Student: A tryptophan sits among the helices of this site on TsaB, the dimerization subunit of the tRNA threonylcarbamoyltransferase complex.

The target is: MPNYLSIDTSAHASVALVDYTTGSVIAQKTSPKGNDQTETLASYVRDLLEENNEQGKNLAGIFVGVGPGPFTGLRVGLVAARTFGFVWNVPVYGVMSLHALAERVLRSGESPEEFVVASDARRKELYWARYDSDGKLLDGPHVSSATELPALPVYGVGAGLYVEELESVGAKPWVRSFDWVVDAAHLVDRGMDDLLAGKDLSDTAPQYLRESDAQVPAFMKQAKA

The starting minibinder is: MSLLERKLESDDPVERLIGRQIEPHVERARRLGLATNPAHDDLIAELLAAIVAKRIEKGDARPEEMEARLDRFVDVLDEKR

The two are predicted to dock like this:
């Protein structure tokens, strides 16, 4: 039976194996810490495939989160997905990483008319995007300080980072979502809906929202003398 | 020229370091038949280079740990069955 593999390395390393026919999550792994993509991604992919008697060449395709996120971590997942897709001869589909948080809102029993999801962009900033009650993207992705978010309910790990600043502008962070990170399984839900609607997801270009998110390490700049 | 060769011959010493770190693994992928044309070879080299660059950013580029990580990615591509 063909399955989808899903990968997101925008912050954590998150990997999921999802049934092609039903969309049910067969297995998933998300690293306990951010910034550990190179430690965990290969082992997670291997373990998910082996433990479920699956081979990469038999996959229906690979979904990969395209960000937003910092360059070096995001690049690991993007290039891995492209390489796996090439070597296994399976299609690769790009999905904006924040969609996974929006999907979680839809499944949460919350029913906001409009909402924002947010993740940590470091440096006192958030990555965020705004959605309607059906999970349709209305605006974003953006990177900004918390005080630039609209006066709406806010979900995700980013909602918990700057609570006082968010409340000062009328935003309403939801405490039960403060531990929500981007989850590769929820990318598949959105990606499959888009594919069934006939959308072209073949563009896997990364979404860098800050110049520093795209920068190489400073020691590489010094070597250019 | 392949991406690996461009890194090994780069005027940038960090690019040369990355090239040296990934070279045995790119060569292993070639021997395993994973890279059947130049574009495929470059994509594998790009993956391994991205791993090395991330480890350098974290300040954790010890050769033995790097070798193990690069080996694991090649192993996943090869699907040892």
């Amino acid at each position: 039976m063909p399955n989808y593999l899903s990968i997101d390395t925008s912050a954590h390393a998150s990997v999921a194996l999802v049934d092609y026919t039903t969309g049910s999550v067969i297995a998933q792994k998300t690293s306990p810490k951010g910034n550990d993509q190179t430690e965990t991604l290969a082992s997670y992919v291997r373990d998910l495939l082996e433990e479920n008697n699956e081979q990469g060449k038999n996959l229906a395709g690979i979904f990969v989160g395209v960000g937003p996120g910092p360059f070096t971590g995001l690049r690991v997942g993007l290039v891995a997905a492209r390489t796996f897709g090439f070597v296994w001869n399976v299609p690769v589909y790009g999905v904006m990483s924040l969609h996974a948080l929006a999907e979680r809102v839809l499944r949460s029993g919350e029913s906001p008319e409009e909402f924002v999801v947010a993740s940590d962009a470091r440096r006192k900033e958030l990555y965020w995007a705004r959605y309607d009650s059906d999970g349709k993207l209305l605006d974003g992705p953006h990177v900004s300080s918390a005080t630039e978010l609209p006066a709406l309910p806010v979900y995700g790990v980013g909602a918990g980072l700057y609570v006082e600043e968010l409340e000062s502008v009328g935003a309403k962070p939801w405490v039960r979502s403060f531990d929500w990170v981007v989850d590769a399984a929820h990318l598949v839900d959105r990606g499959m809906d888009d594919l069934l609607a006939g959308k072209d997801l073949s563009d896997t270009a990364p979404q860098y929202l800050r110049e520093s998110d795209a920068q190489v390490p400073a020691f590489m700049k010094q070597a250019k003398a | 020229m392949s991406l690996l060769e461009r890194k090994l011959e780069s005027d940038d010493p960090v690019e040369r370091l990355i090239g040296r770190q990934i070279e045995p693994h790119v060569e292993r992928a070639r021997r395993l038949g994973l890279a059947t044309n130049p574009a495929h070879d470059d994509l594998i080299a790009e993956l391994l280079a991205a791993i090395v660059a991330k480890r350098i950013e974290k300040g954790d580029a010890r050769p033995e740990e790097m070798e193990a990580r690069l080996d694991r990615f090649v192993d996943v591509l090869d699907e040892k069955r």

How should I read the results?

Tutor: Every structure and binding outcome here comes from a prediction model, not from measurement. Mutations are always in the binder, and each design is compared with the template, the best one so far.

Student: Binder I51 rests against target T38. What does I51->M do?

Tutor: Predicted affinity decreases sharply, and no reliable complex emerges. Compact, branched isoleucine probably fits here better than long, flexible methionine.

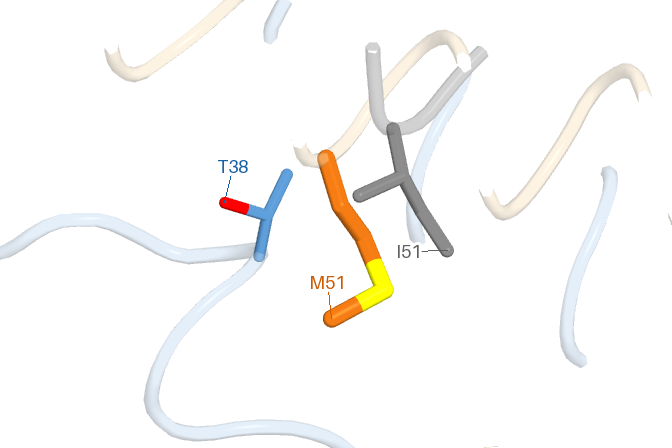
I51->M beside target T38, with the old side chain gray, the new one orange and the target blue. Each close-up shows one of several predicted models, with close polar atoms joined by dashes; only those that persist from model to model count as bonds in the text.

Student: What about A50->P, R69->H and V76->S? The old residues touch target R75, target T38, and the target patch of A42, V45, R46, F84 and W88, respectively.

Tutor: The design is far inferior by the score, with no dependable placement. Proline may disrupt the helix and serine gives up nonpolar contact, but their effects can't be separated.

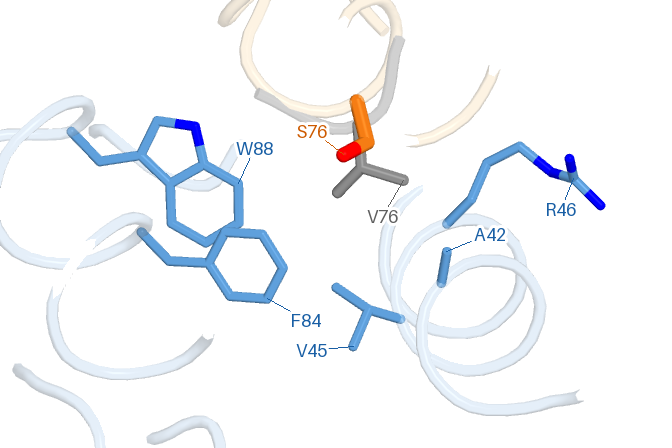
V76->S laid onto the earlier pose, near target A42, F84 and W88.

Student: Suppose we enlarge with L43->W and V76->L. Binder L43 lies against target R82, T83 and F86, and binder V76 against that same patch.

Tutor: Predicted binding is much weaker, and the pose is uncertain. Either larger side chain could crowd the interface.

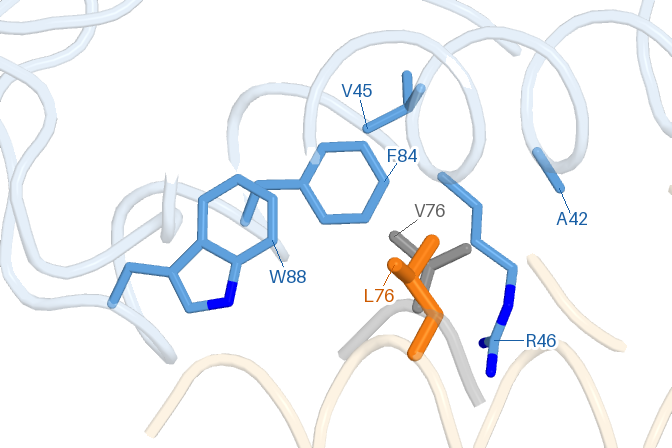
V76->L near target A42, V45, F84 and W88.

Student: Binder E46 forms a salt bridge with target R75 and touches target V79. How does E46->L fare?

Tutor: It underperforms badly in silico, without a credible pose. Leucine cannot pair with arginine's charge, which is the likely cost.

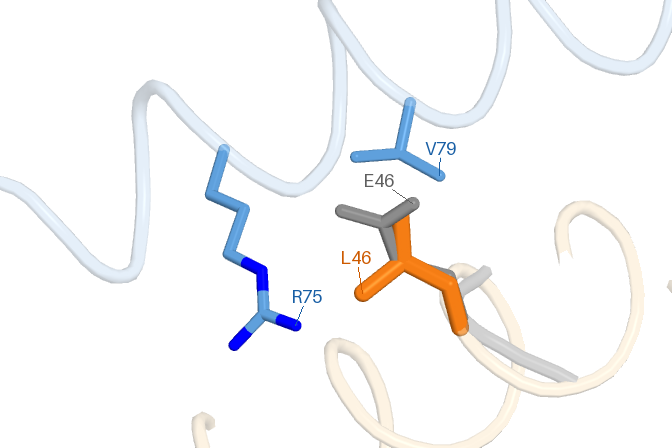
E46->L laid onto the earlier pose, beside target R75 and V79.

Student: K54->E reverses a charge. The lysine hydrogen-bonds to target N35 and T72 and touches target T38.

Tutor: Predicted affinity increases, and this becomes the template. Binder E54 hydrogen-bonds to target T38 and lies against target T72 and V76. A hydrogen-bond acceptor seems to suit this spot, even though binder K58 loses its salt bridge to target E39.

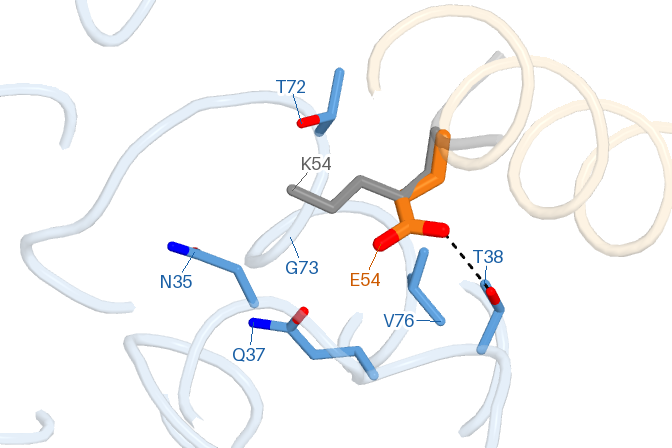
K54->E among target N35, T38, T72 and V76.

Student: And L47->M with F73->L? The leucine sits on target V79, A80 and T83, the phenylalanine on target L41, A42 and F84.

Tutor: This is far inferior by the score, and its placement is unreliable. Both replacements are hydrophobic, so shape probably matters at one or both positions.

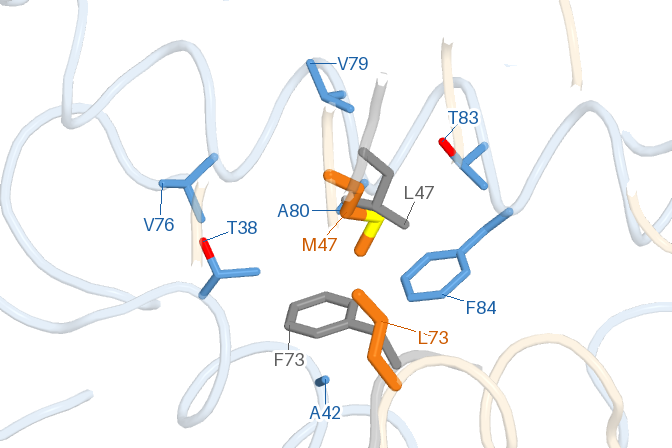
L47->M and F73->L near target A42, V79, T83 and F84.

Student: What if F73->D alone replaces that ring against target L41, A42 and F84?

Tutor: Predicted binding is again much weaker, with no trustworthy pose. Putting a short, charged side chain on this nonpolar surface is probably costly.

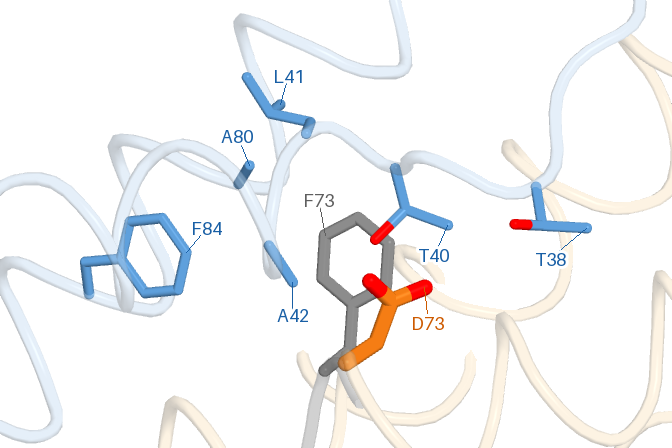
F73->D near target L41, A42 and F84.

Student: Take L47->F, R55->L and F73->L. Binder L47 and F73 have those same nonpolar contacts, and binder R55 pairs with target E39.

Tutor: The design underperforms heavily in silico and finds no convincing pose. Added bulk, a lost charge or the missing ring could each be responsible.

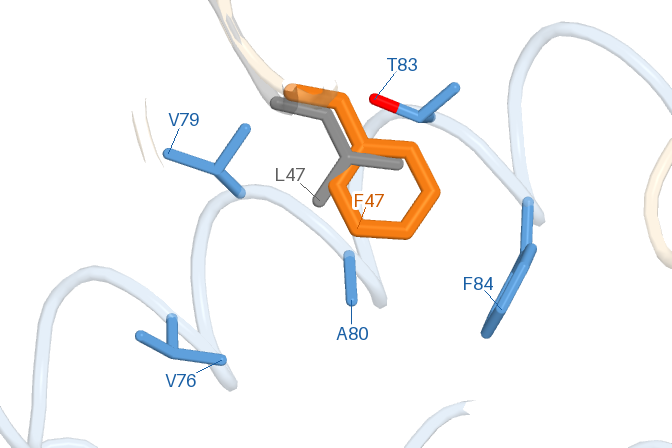
L47->F near target V79, A80 and T83.

Student: How about E15->Q, E79->S and K80->L? Binder E15 grazes target M220, binder E79 contacts target Q55, G56 and W88, and binder K80 has no steady partner.

Tutor: Predicted binding is stronger, and all three enter the template. The pose shifts. Binder L80 nestles against target R46, F84 and W88, with a backbone hydrogen bond to W88. Binder Q15 hydrogen-bonds to the backbone of target M220, while binder S79 only brushes target R46. Leucine covering the aromatic patch is a plausible explanation, though no design isolates it.

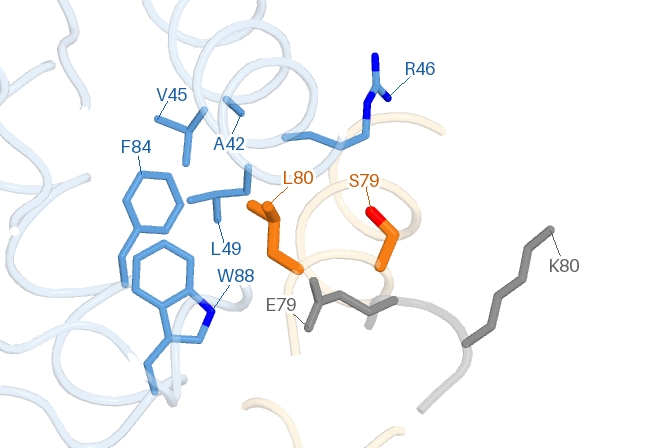
K80->L and E79->S near target R46, F84 and W88, with the old binder laid onto the new pose.

Student: Binder R81 leans on target V87. Does R81->K matter?

Tutor: Predicted affinity is essentially unchanged, so the template stays. Lysine makes only glancing contact with target V87, suggesting this contact contributes little.

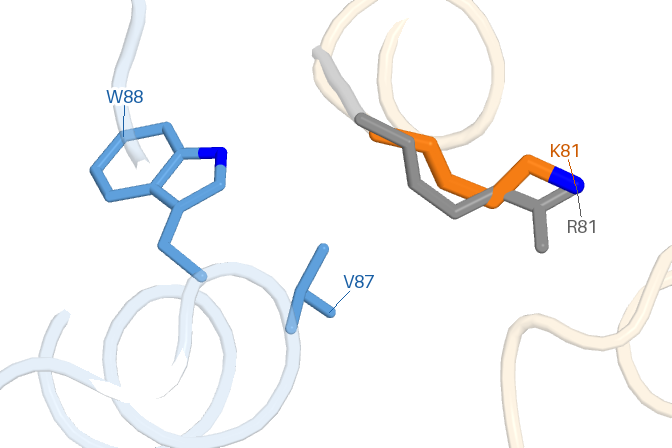
R81->K beside target V87 and W88.

Student: What of E27->R with A53->E? Binder E27 has no lasting contact, and binder A53 touches target F219 and M220.

Tutor: This is superior by the score, and both carry forward. Binder E53 keeps those contacts and adds a salt bridge to target R75, while binder R27 still has no regular partner. The bridge is the likelier cause, but the mutations come together.

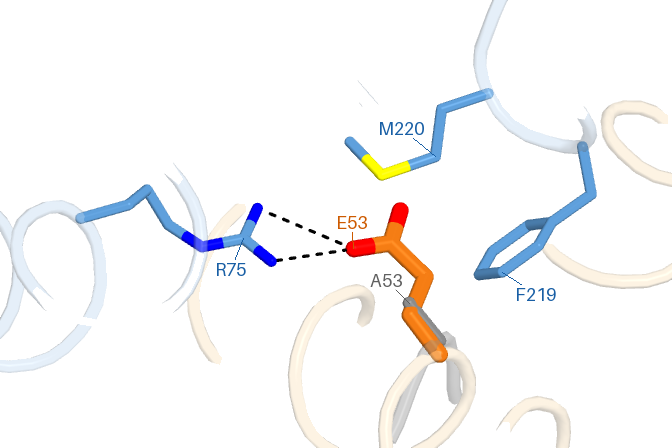
A53->E near target R75, F219 and M220.

Student: Consider I51->A, E57->R and V76->I. Binder I51 now touches target T38 and E39, binder E57 target F219, and binder V76 target A42 and R46.

Tutor: Predicted affinity decreases steeply. Binder A51 keeps target T38 but loses target E39, while the other two keep their partners. Together with the methionine result, this hints that position 51 needs isoleucine's shape, though the other mutations may contribute.

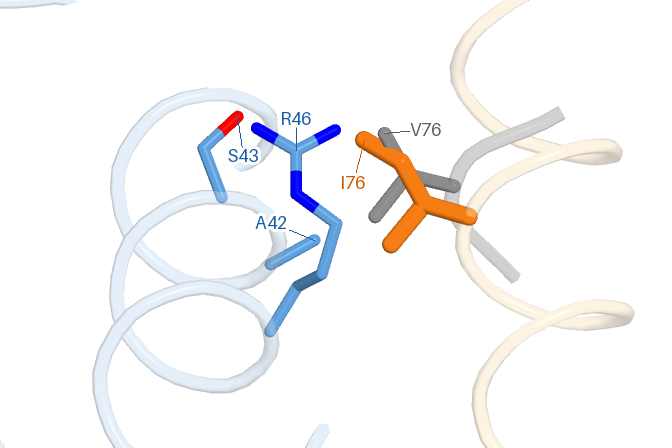
V76->I beside target A42, S43 and R46.

Student: What happens with I18->Q, E54->K and K58->L? Binder I18 skims target F219, and binder K58 touches target N35. Binder E54 hydrogen-bonds to target T38 and the backbone of Q37 and T38, close to acidic target D36.

Tutor: Predicted binding is far weaker, with no reliable pose. Lysine cannot accept those hydrogen bonds, which fits the earlier preference for glutamate, but it may not be the only problem.

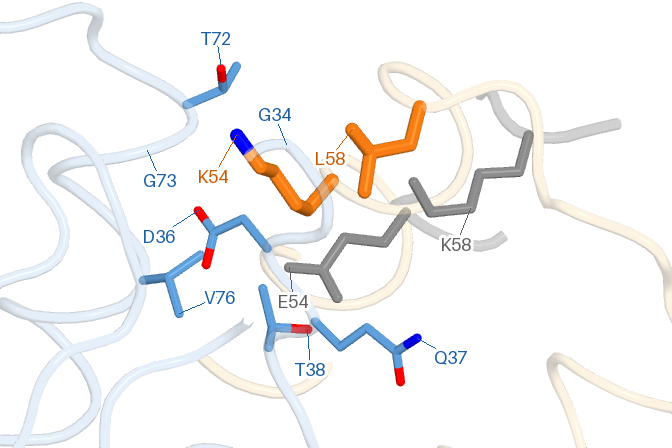
E54->K and K58->L near target D36, Q37 and T38.

Student: Binder V14 contacts target F219. And V14->I?

Tutor: It performs about equally in silico and isn't kept. Isoleucine touches the same ring, so the extra carbon apparently adds little.

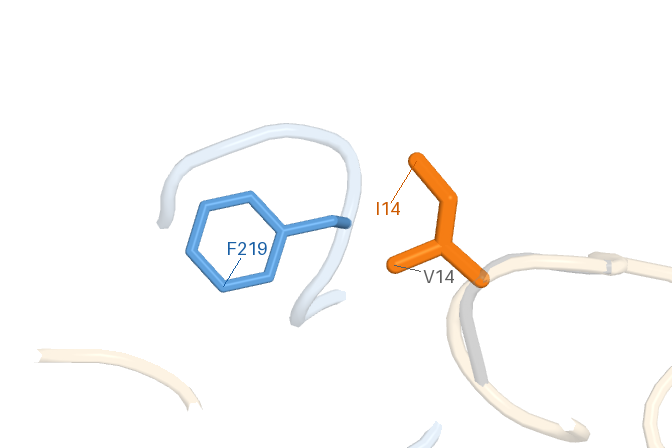
V14->I beside target F219.

Student: Binder I56 also meets target F219. What does I56->A do?

Tutor: It is inferior by the score, so isoleucine stays. Alanine still reaches the ring but presumably covers less of it.

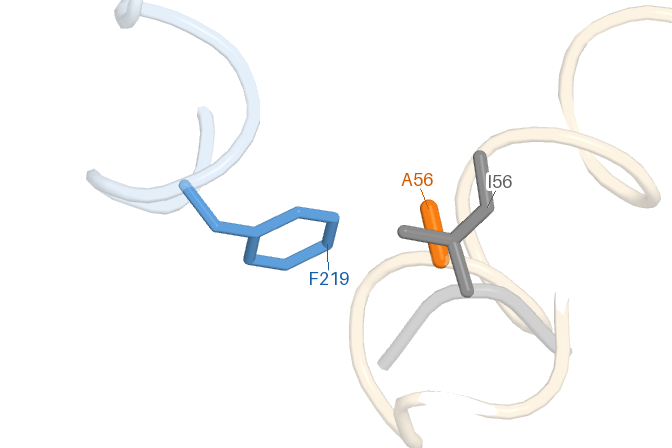
I56->A beside target F219.

Student: Binder A39 makes no consistent target contact. What about A39->E?

Tutor: It outperforms the template in silico and replaces it. The glutamate has no steady partner either, so the contacts don't explain the gain.

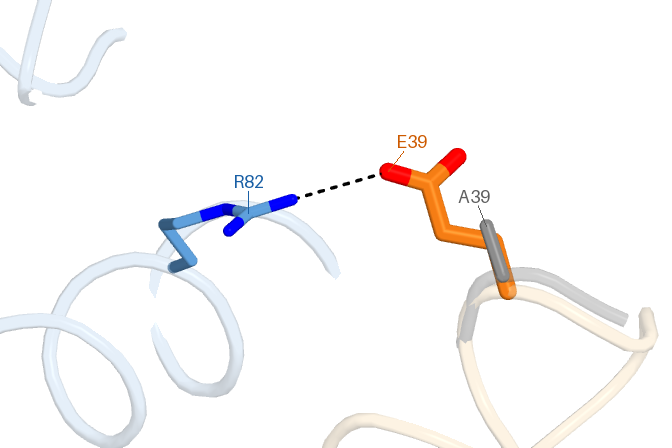
A39->E with target R82.

Student: And L47->A with E53->V? Binder L47 touches target T38, V79, A80 and T83, while binder E53 pairs with target R75 and touches target M220.

Tutor: Predicted affinity decreases greatly. Binder A47 only grazes target T38 and V79, and binder V53 touches target F219 and M220 without the salt bridge. Lost packing and lost charge pairing probably both hurt.

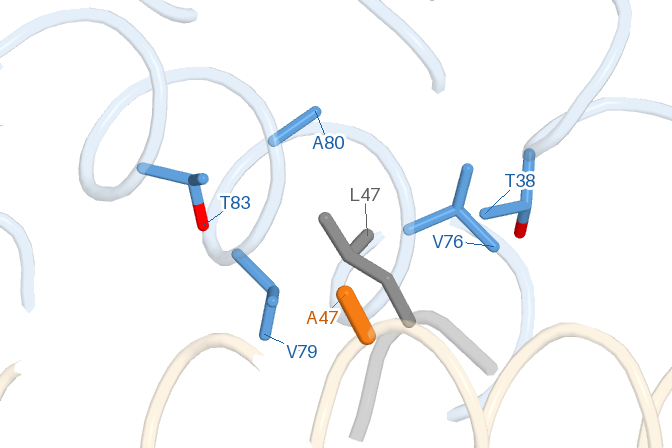
L47->A near target T38, V79, A80 and T83.

Student: Which design is best overall?

Tutor: The one carrying E15->Q, E27->R, A39->E, A53->E, K54->E, E79->S and K80->L. Its predicted binding is far stronger than the start's, and its interface is confidently modelled.

Its sequence is: MSLLERKLESDDPVQRLIGRQIEPHVRRARRLGLATNPEHDDLIAELLAAIVEERIEKGDARPEEMEARLDRFVDVLDSLR

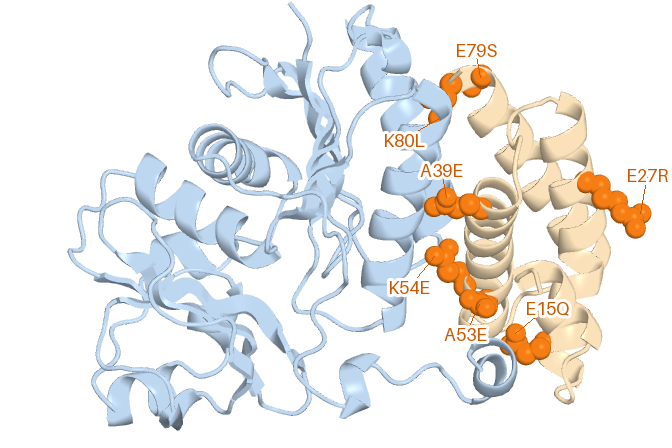
The final complex, with the target pale blue, the binder pale orange and side chains that differ from the start as orange spheres.

Student: So what does this target want from a binder?

Tutor: The predictions favor closely fitted nonpolar side chains: binder L43 and L47 along the target helix from V79 to F86, binder I51 and F73 around target T38 and A42, and binder I56 on target F219. They also favor binder V76 by target A42 and binder L80 against target F84 and W88, although positions 43, 47, 76 and 80 change only alongside others.

Around that core, they favor glutamates at binder 46 and 53 near target R75, and at binder 54 to hydrogen-bond with target Q37 and T38. Binder R55 and K58 pair with target D36, and binder R69 with target E39. Glutamate at binder 39 helps for unclear reasons, while binder 14 and 81 tolerate conservative swaps.

They argue against resizing the core side chains, putting an acid at binder 73, or replacing the acids near target R75 with hydrophobic residues.